# Substitutions in an antibody Fv against PqqD

The target is the pyrroloquinoline quinone biosynthesis peptide chaperone PqqD from Polyangiaceae.

Target sequence: MIDGASVLRLGARVRLRHDPARGAFVLLAPERVLLLDSIAATILQSCDGQTSVDTMTNKLAETFAGERERIRADVMTLLQDLADKGLVVT

Starting Fv, with each chain numbered sequentially: VH: EVKLEESGAELVRPGASVTLSCAASGYTFAFYSMHWVKQPPVGGLEWIGTLAPSEGYTAYNQNFKGRATLTADKSSSTAYMELRSLTSEDSAVYYCTRGTYSLFLDGSSSPLPYWGQGTSVTVSS VL: DIQMTQSPSSLSASLGGKVTITCQSSQDVYGNVGWYQHKPGKGPRLLIHYASKLQPDIPSRFSGSGSGRDYSFSISNLEPEDTATYYCLQYDVYPLTFGAGTKLELK

The predicted pose of the binder on its target:
Amino acid sequence: MIDGASVLRLGARVRLRHDPARGAFVLLAPERVLLLDSIAATILQSCDGQTSVDTMTNKLAETFAGERERIRADVMTLLQDLADKGLVVT
Amino acid sequence: EVKLEESGAELVRPGASVTLSCAASGYTFAFYSMHWVKQPPVGGLEWIGTLAPSEGYTAYNQNFKGRATLTADKSSSTAYMELRSLTSEDSAVYYCTRGTYSLFLDGSSSPLPYWGQGTSVTVSS
Amino acid sequence: DIQMTQSPSSLSASLGGKVTITCQSSQDVYGNVGWYQHKPGKGPRLLIHYASKLQPDIPSRFSGSGSGRDYSFSISNLEPEDTATYYCLQYDVYPLTFGAGTKLELK
């Protein structure tokens, strides 16, 4: 289970790459390319093996001026879903 | 807890428009797409479209393009669907449903885990 | 648009038994298939996502499998509350498309 202290990285066969032609980030996974919105890209760029969920939450809370604890809960929900799919790992 | 509270039942005349609302709570509204789904009295479920509130991105089922407009008010965490030029074929229950966070630009990788209770629309002659 | 061909359209089964429902997509959907239970007067309930992953609080007697174009959903140890209509959904590409549904009745 992911918590605020959790530190994540991309799955072994998953890469994050900026696509200049599309002007957006893409997540490269086995047999597919996933086009990301800016919020998803921000979260996945922070999955670097060194940044905790709490640190990601602080960054997003500054950007979106939202309630910190609600943003934290939503970030954990997203990351848990991606972890369940093998796209990120602890 | 995630809650999607839809507006009340509508009785409308053919040719009119209706706007349905879906008030969201329990999550960060801007992070998630909101989808709308039609259930006619007979038959199955038909996806109408999606709106990603943070980017303003929308996509529509071709069957509703030009007649449906999806909008949102981020300050009230409320999604709206306007459906215009109503006919008896539009009589249905309409659901709002929240996706999971990600991939709105090139299609969905998002199941629809949270649903409103549905709004009944009846188009009378 | 991706067509989801769901079968059977209806079935009847005994308490404690097992049923299997299938969906075939018109193209590969890479496991982006969900299974829903829908009862009158309520919104659909997501049971399975990503072809085989149980949602939280869904009993393990519900299961899903499949890949490519062929997906299956099963309910074992049938209980009276399983009487419902069940739908598959592909969520790989827009427009999202549902199967036609399977009405399950217990006898």

All structures and binding changes described here are computational predictions, not experimental observations.

## Round 1: heavy-chain Ala52Val/Tyr101Ser/Asp106Ile

In the starting design, the first incumbent, heavy-chain Tyr101 rests against target Ile39 and Leu78, Asp106 grazes target Val33 and Leu35, and Ala52 makes no lasting contact. The variant is a poorer predicted binder and is dropped. It cannot be placed reliably on the target, so the cause is unresolved.

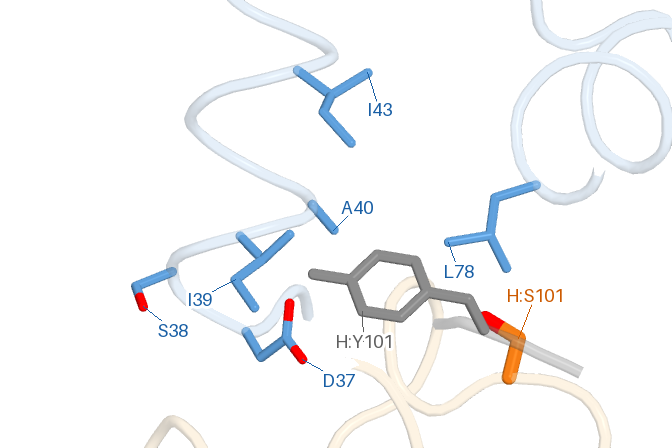
Heavy-chain Tyr101Ser near target Ile39 and Leu78, with the old side chain gray, the new one orange and target residues blue. Dashes in these pictures mark polar contacts in a single prediction; only those that persist from model to model count as bonds in the text.

## Round 2: heavy-chain Tyr27Pro/Ser109Pro and light-chain Tyr30Ser/Lys53His

Heavy-chain Ser109 hydrogen-bonds through its backbone to target Lys85, while Tyr27 brushes target Arg70 and Asp74. Light-chain Tyr30 skims target Glu31 and Arg32, and Lys53 skims target Asp84. These substitutions are expected to hurt badly. No dependable complex emerges; the prolines may constrain their loops unfavorably.

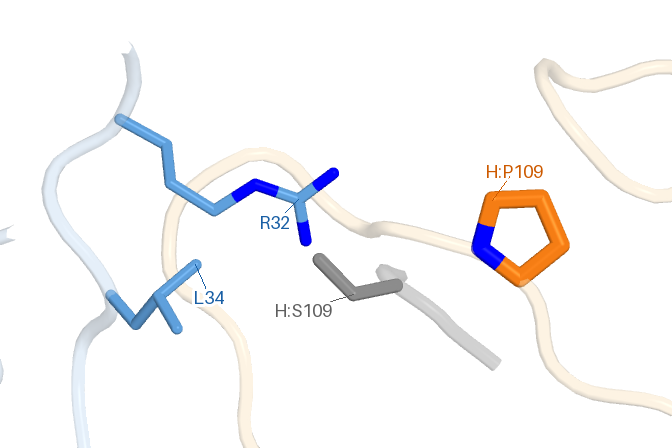
Heavy-chain Ser109Pro with target Arg32 and Leu34.

## Round 3: heavy-chain Thr28Gly/Tyr101Lys/Leu103Gly

Heavy-chain Thr28 hydrogen-bonds to target Asp74, Tyr101 covers target Ile39 and Leu78, and Leu103 lightly contacts target Leu35 and Leu36. The result is a poorer predicted binder. Its placement is uncertain, but a charge beside hydrophobic residues, or added flexibility from glycine, could be responsible.

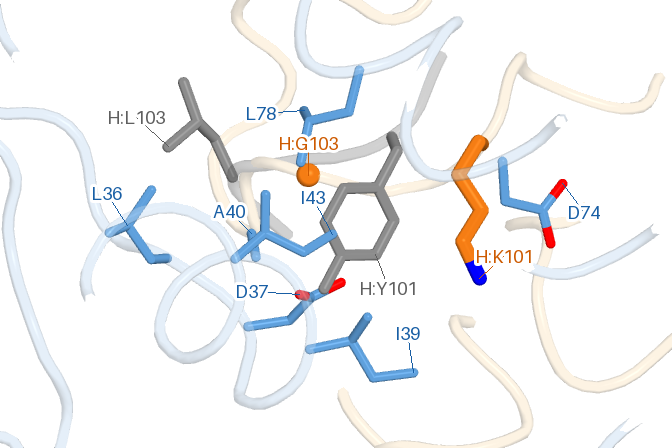
Heavy-chain Tyr101Lys/Leu103Gly with target Leu36, Ile39 and Leu78.

## Round 4: heavy-chain Ala30Ile/Phe31Trp/Tyr101Ile and light-chain Tyr30Asp

Heavy-chain Phe31 lies against target Ile39, Phe64, Ile71 and Asp74. Ala30 just reaches target Ile39, and Tyr101 and light-chain Tyr30 retain their starting contacts. Predicted binding is about unchanged, and the incumbent stays.

Heavy-chain Trp31 exchanges target Asp74 for Leu60, Ile101 meets target Ile43, Asp74, Val75 and Leu78, and Ile30 brushes target Ile39 and Phe64. Light-chain Asp30 disengages. Elsewhere, heavy-chain Gly26 bonds to target Arg70 and light-chain Lys53 pairs with target Asp84, but heavy-chain Thr28 loses a hydrogen bond. Gains and losses may cancel.

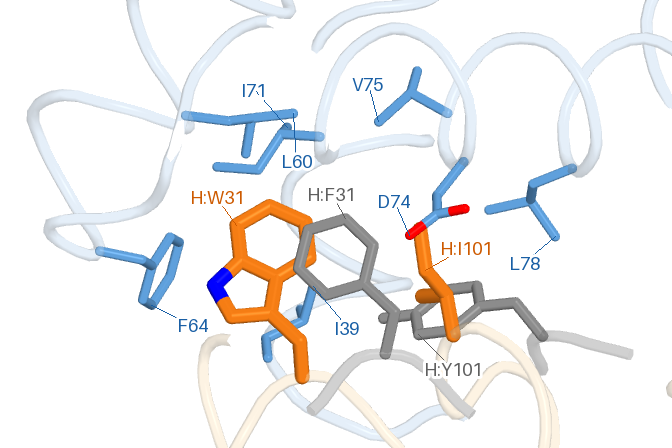
Heavy-chain Tyr101Ile/Phe31Trp with target Ile39, Leu60, Phe64 and Leu78.

## Round 5: heavy-chain Phe31Ile/Tyr101Lys/Phe104Arg and light-chain Tyr30Asp

Heavy-chain Phe31 and Tyr101 both contact target Ile39, Phe104 has no regular partner, and light-chain Tyr30 skims target Glu31 and Arg32. This combination is a much poorer predicted binder, with no trustworthy placement. Trading aromatic rings for charges and a smaller side chain plausibly weakens hydrophobic contact.

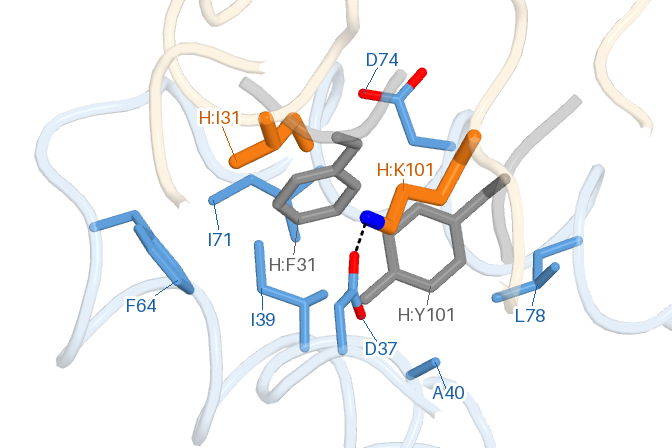
Heavy-chain Tyr101Lys/Phe31Ile with target Ile39, Phe64 and Leu78.

## Round 6: heavy-chain Ala30Ile/Ser54Gln/Tyr101Ser/Asp106Ile

Heavy-chain Ser54, Tyr101 and, marginally, Ala30 all touch target Ile39, while Asp106 grazes target Val33 and Leu35. The set is expected to help and becomes the incumbent.

Heavy-chain Ile30 now sits against target Ile39 and Phe64, Gln54 keeps Ile39, Ser101 keeps Leu78, and Ile106 skims target Arg22 and Val33 to Leu35. Heavy-chain Tyr57 gains target Asp37, while light-chain Tyr30 and Lys53 bond to target Glu31 and Asp84, respectively. The isoleucines probably suit their nonpolar surroundings. Tyr101Ser/Asp106Ile also appeared in round 1, so its effect seems to depend on context.

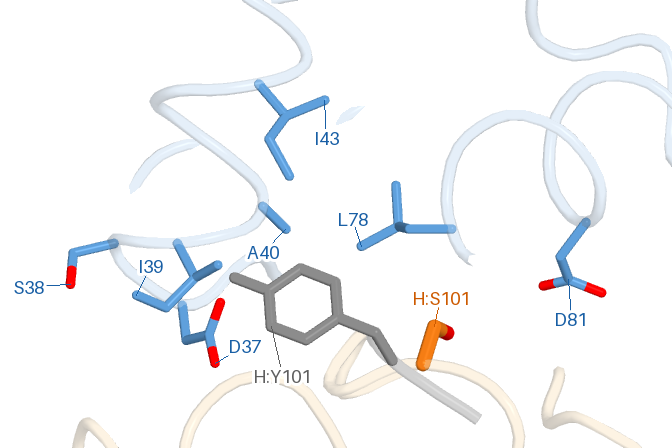
Heavy-chain Tyr101Ser with target Ile39, Ile43 and Leu78.

## Round 7: heavy-chain Tyr32Asn/Ser102Ile/Phe104Leu/Ser109Gly

Heavy-chain Tyr32 and Ser102 hydrogen-bond to target Asp74 and Asp37, respectively, while the backbones of Phe104 and Ser109 bond to target Leu35 and Lys85. The substitutions are expected to make little difference and are not kept. Asn32 and Leu104 make only faint contact, Gly109 preserves the backbone bond, and Ile102 lies against target Asp37, Ile39 and Ala40. New packing may offset the lost hydrogen bonds.

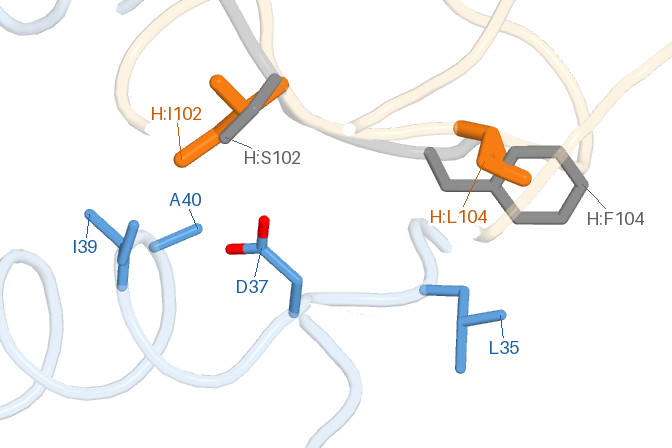
Heavy-chain Ser102Ile/Phe104Leu with target Leu35, Asp37, Ile39 and Ala40.

## Round 8: heavy-chain Leu105Ile

In the incumbent, heavy-chain Leu105 only brushes target Leu35. Predicted binding stays about level, so leucine remains. Isoleucine makes the same glancing contact, suggesting that branching matters little here.

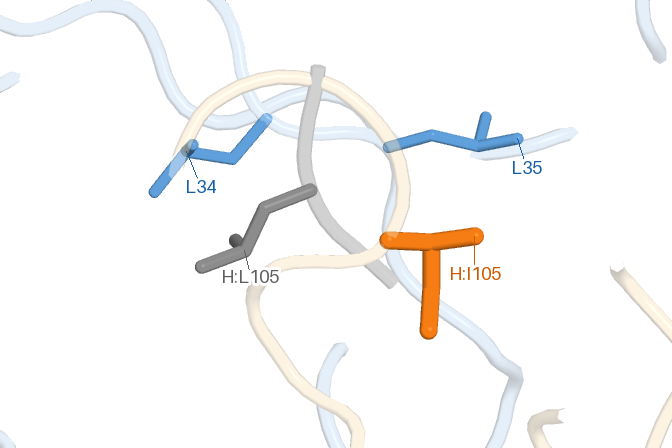
Heavy-chain Leu105Ile with target Leu34 and Leu35.

## Round 9: heavy-chain Gly26Tyr/Tyr27Asn/Tyr57Phe and light-chain Asp92Thr

Heavy-chain Gly26 and Tyr27 graze target Arg70, Tyr27 also grazes Asp74, and Tyr57 leans on target Leu35 and Asp37. Light-chain Asp92 forms a salt bridge with target Arg32. A much poorer predicted binder results, and its position is unreliable. Removing the charge pair or reshaping CDR-H1 could explain this.

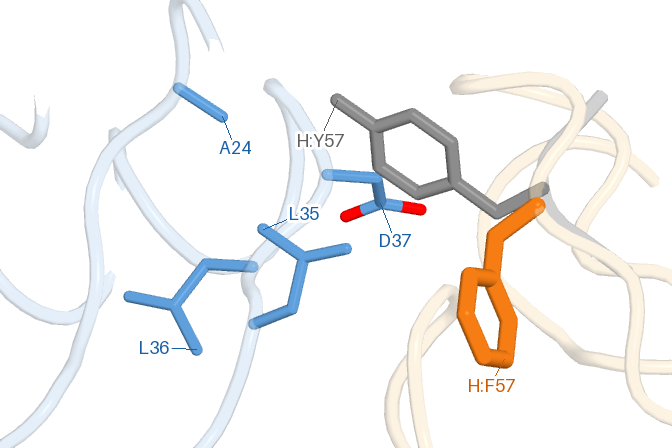
Heavy-chain Tyr57Phe near target Leu35 and Asp37, with the variant laid onto the earlier design's pose.

## Round 10: heavy-chain Thr28Lys/Leu103Met/Phe104Lys/Leu105Tyr

Heavy-chain Thr28 hydrogen-bonds to target Asp74, and Leu103 nestles against target Leu36 and Leu82. Phe104 shares a backbone hydrogen bond with target Leu35, which Leu105 brushes. Together the substitutions are expected to hurt severely, leaving no credible complex. Lysine at 104 may be ill suited to this leucine-rich surface, though its effect is not isolated.

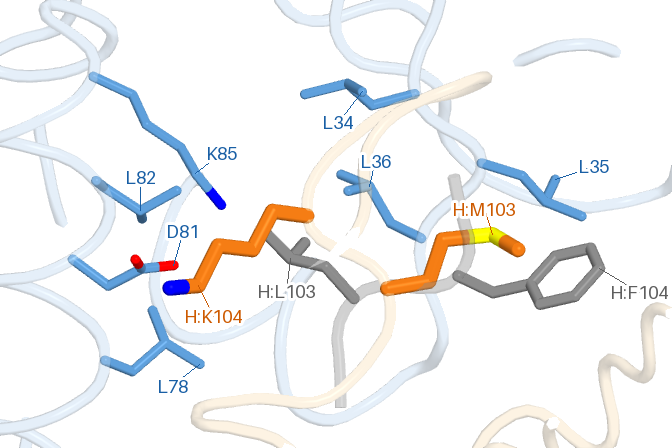
Heavy-chain Leu103Met/Phe104Lys near target Leu35, Leu36 and Leu82, with the variant laid onto the earlier design's pose.

## Round 11: heavy-chain Thr100Arg and light-chain Tyr30Leu/Asn32Asp

Heavy-chain Thr100 skims target Thr77 and Asp81. Light-chain Tyr30 hydrogen-bonds to target Glu31, and Asn32 just reaches target Arg32. The variant is a better predicted binder and replaces the incumbent.

Heavy-chain Arg100 lies along target Thr77 and forms a salt bridge with Asp81. Light-chain Asp32 pairs with target Arg32 and Lys85, while Leu30 contacts target Glu31 and Arg32, bonding to the latter through its backbone. Matched charges probably outweigh the losses: a hydrogen bond each from heavy-chain Thr28 and Ser102, and the light-chain Lys53 salt bridge.

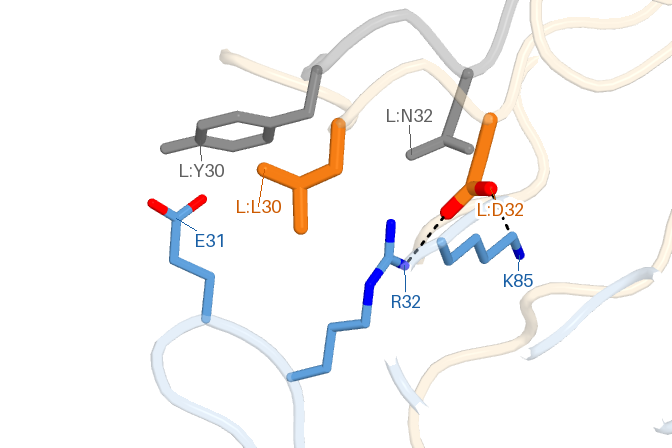
Light-chain Tyr30Leu/Asn32Asp with target Glu31, Arg32 and Lys85.

## Round 12: heavy-chain Tyr32Ala

Heavy-chain Tyr32 rests against target Asp74 and hydrogen-bonds to it. Shortening it to alanine is expected to help, and the substitution is carried forward. Ala32 has no persistent partner, and heavy-chain Thr28 also loses its remaining bond to target Asp74, so the contacts do not explain the gain.

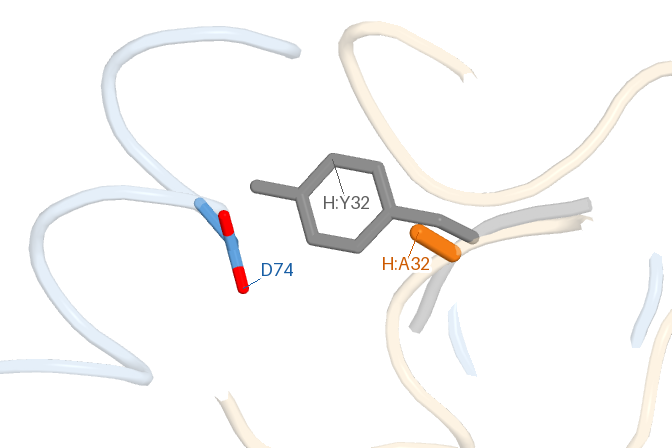
Heavy-chain Tyr32Ala with target Asp74.

## Round 13: heavy-chain Phe31Trp/Arg100Lys and light-chain His49Leu/Tyr50Lys

Heavy-chain Phe31 occupies the patch around target Ile39, Phe64 and Ile71, and Arg100 pairs with target Asp81. Light-chain His49, a framework residue, grazes that aspartate, and Tyr50 lies against target Asp84 and Lys85. The variant is a far poorer predicted binder.

The Fv docks differently: heavy-chain Trp31 moves to target Glu67 and Arg70, and Lys100 merely brushes target Thr77. Light-chain Lys50 takes over target Asp81, while Leu49 disengages. Tryptophan fitted the patch in round 4, so its bulk alone is unlikely to explain the shift.

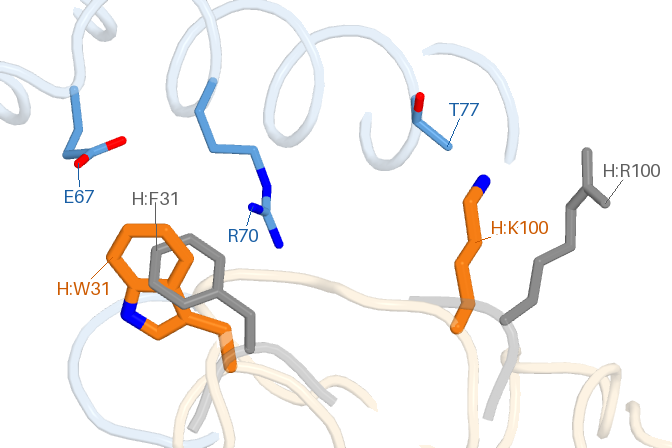
Heavy-chain Phe31Trp/Arg100Lys near target Glu67, Arg70 and Thr77, with the old binder laid onto the new pose.

## Round 14: heavy-chain Ala52Val/Gly99Ser/Ser102Pro/Pro113Ala

Heavy-chain Ala52 skims target Asp37. Ser102 hydrogen-bonds to that residue in the current model and touches target Ile39, while Gly99 and Pro113 have no stable partners. These substitutions are expected to help and are adopted. Val52 meets target Asp37 more fully, and Pro102 settles against target Leu78. Ser99 and Ala113 stay disengaged, so closer packing or a reshaped CDR-H3 may account for the gain.

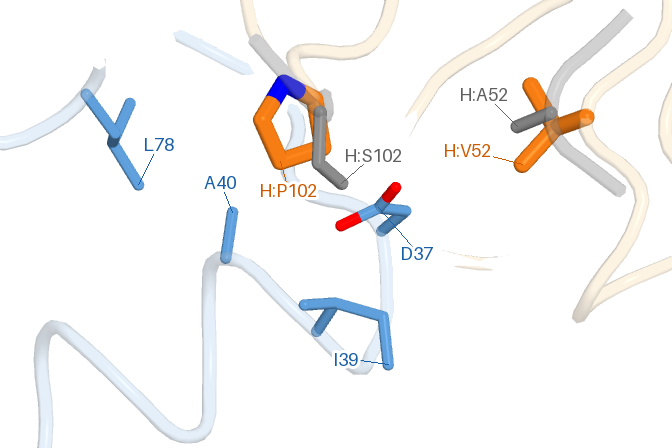
Heavy-chain Ser102Pro/Ala52Val with target Asp37, Ile39 and Leu78.

## Round 15: heavy-chain Phe31Leu/Arg98Gln/Leu103Ala/Phe104Glu

Heavy-chain Phe31 contacts target Ile39, Phe64 and Ile71, and Arg98 forms a salt bridge with target Asp74. Phe104 covers target Leu35 and Leu36, while Leu103 grazes target Leu36 and Ala40. The set is expected to hurt greatly and is discarded.

Leu31 holds only target Ile39 and Asp74, Gln98 disengages, Ala103 and Glu104 merely skim target Leu35, and heavy-chain Ser101 loses target Leu78. New hydrogen bonds from heavy-chain Thr28 and Ser110 to target Asp74 and Asp81 apparently cannot replace the lost packing and salt bridge.

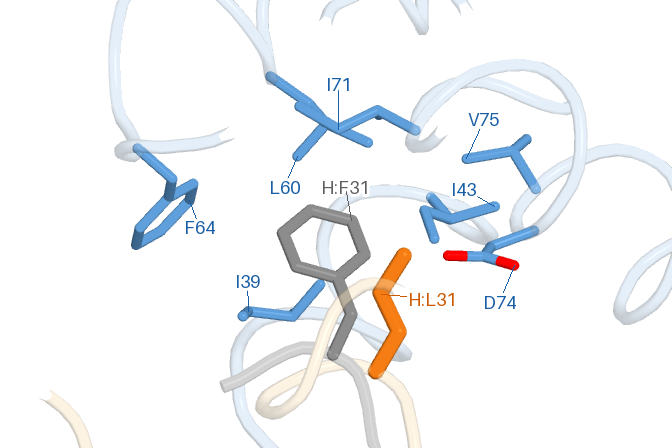
Heavy-chain Phe31Leu with target Ile39, Phe64, Ile71 and Asp74.

## The final design

The round 14 design is the best overall and a far better predicted binder than the start, with a confidently modelled interface. It combines the substitutions of rounds 6, 11, 12 and 14.

Final sequence: VH: EVKLEESGAELVRPGASVTLSCAASGYTFIFASMHWVKQPPVGGLEWIGTLVPQEGYTAYNQNFKGRATLTADKSSSTAYMELRSLTSEDSAVYYCTRSRSPLFLIGSSSPLAYWGQGTSVTVSS VL: DIQMTQSPSSLSASLGGKVTITCQSSQDVLGDVGWYQHKPGKGPRLLIHYASKLQPDIPSRFSGSGSGRDYSFSISNLEPEDTATYYCLQYDVYPLTFGAGTKLELK

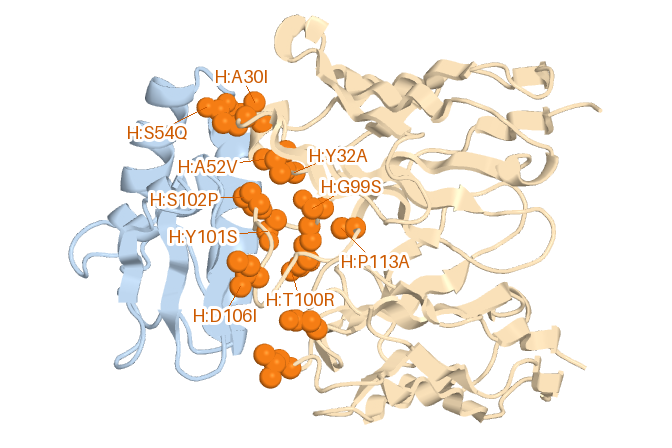
The final complex, with the target pale blue, the binder pale orange and side chains that differ from the start as orange spheres.

## What the predictions favor against PqqD

Most substitutions were tested in groups, so individual preferences are inferences. The predictions favor hydrophobic side chains at heavy-chain Ile30 and Phe31, around target Ile39, Phe64 and Ile71, and at heavy-chain Phe104 and Ile106, beside target Leu35. There, heavy-chain Leu105 adds a backbone hydrogen bond. Compact heavy-chain Ser101 and Pro102 suit target Leu78, and alanine is preferred to tyrosine at heavy-chain 32. Heavy-chain Val52 meets target Asp37, while Glu55 hydrogen-bonds to target Ser38 despite the like charge of Asp37 nearby.

Complementary charges are favored too: heavy-chain Arg98 and Arg100 for target Asp74 and Asp81, light-chain Asp32 for target Arg32 and Lys85, and light-chain Lys53 for target Asp84. Light-chain Leu30 and Tyr50 supply packing beside these pairs.

The changes to avoid, each seen only in poorer predicted binders, are lysine at heavy-chain 101, a charge at 104, an aliphatic residue at 31, and replacement of the arginines at 98 and 100.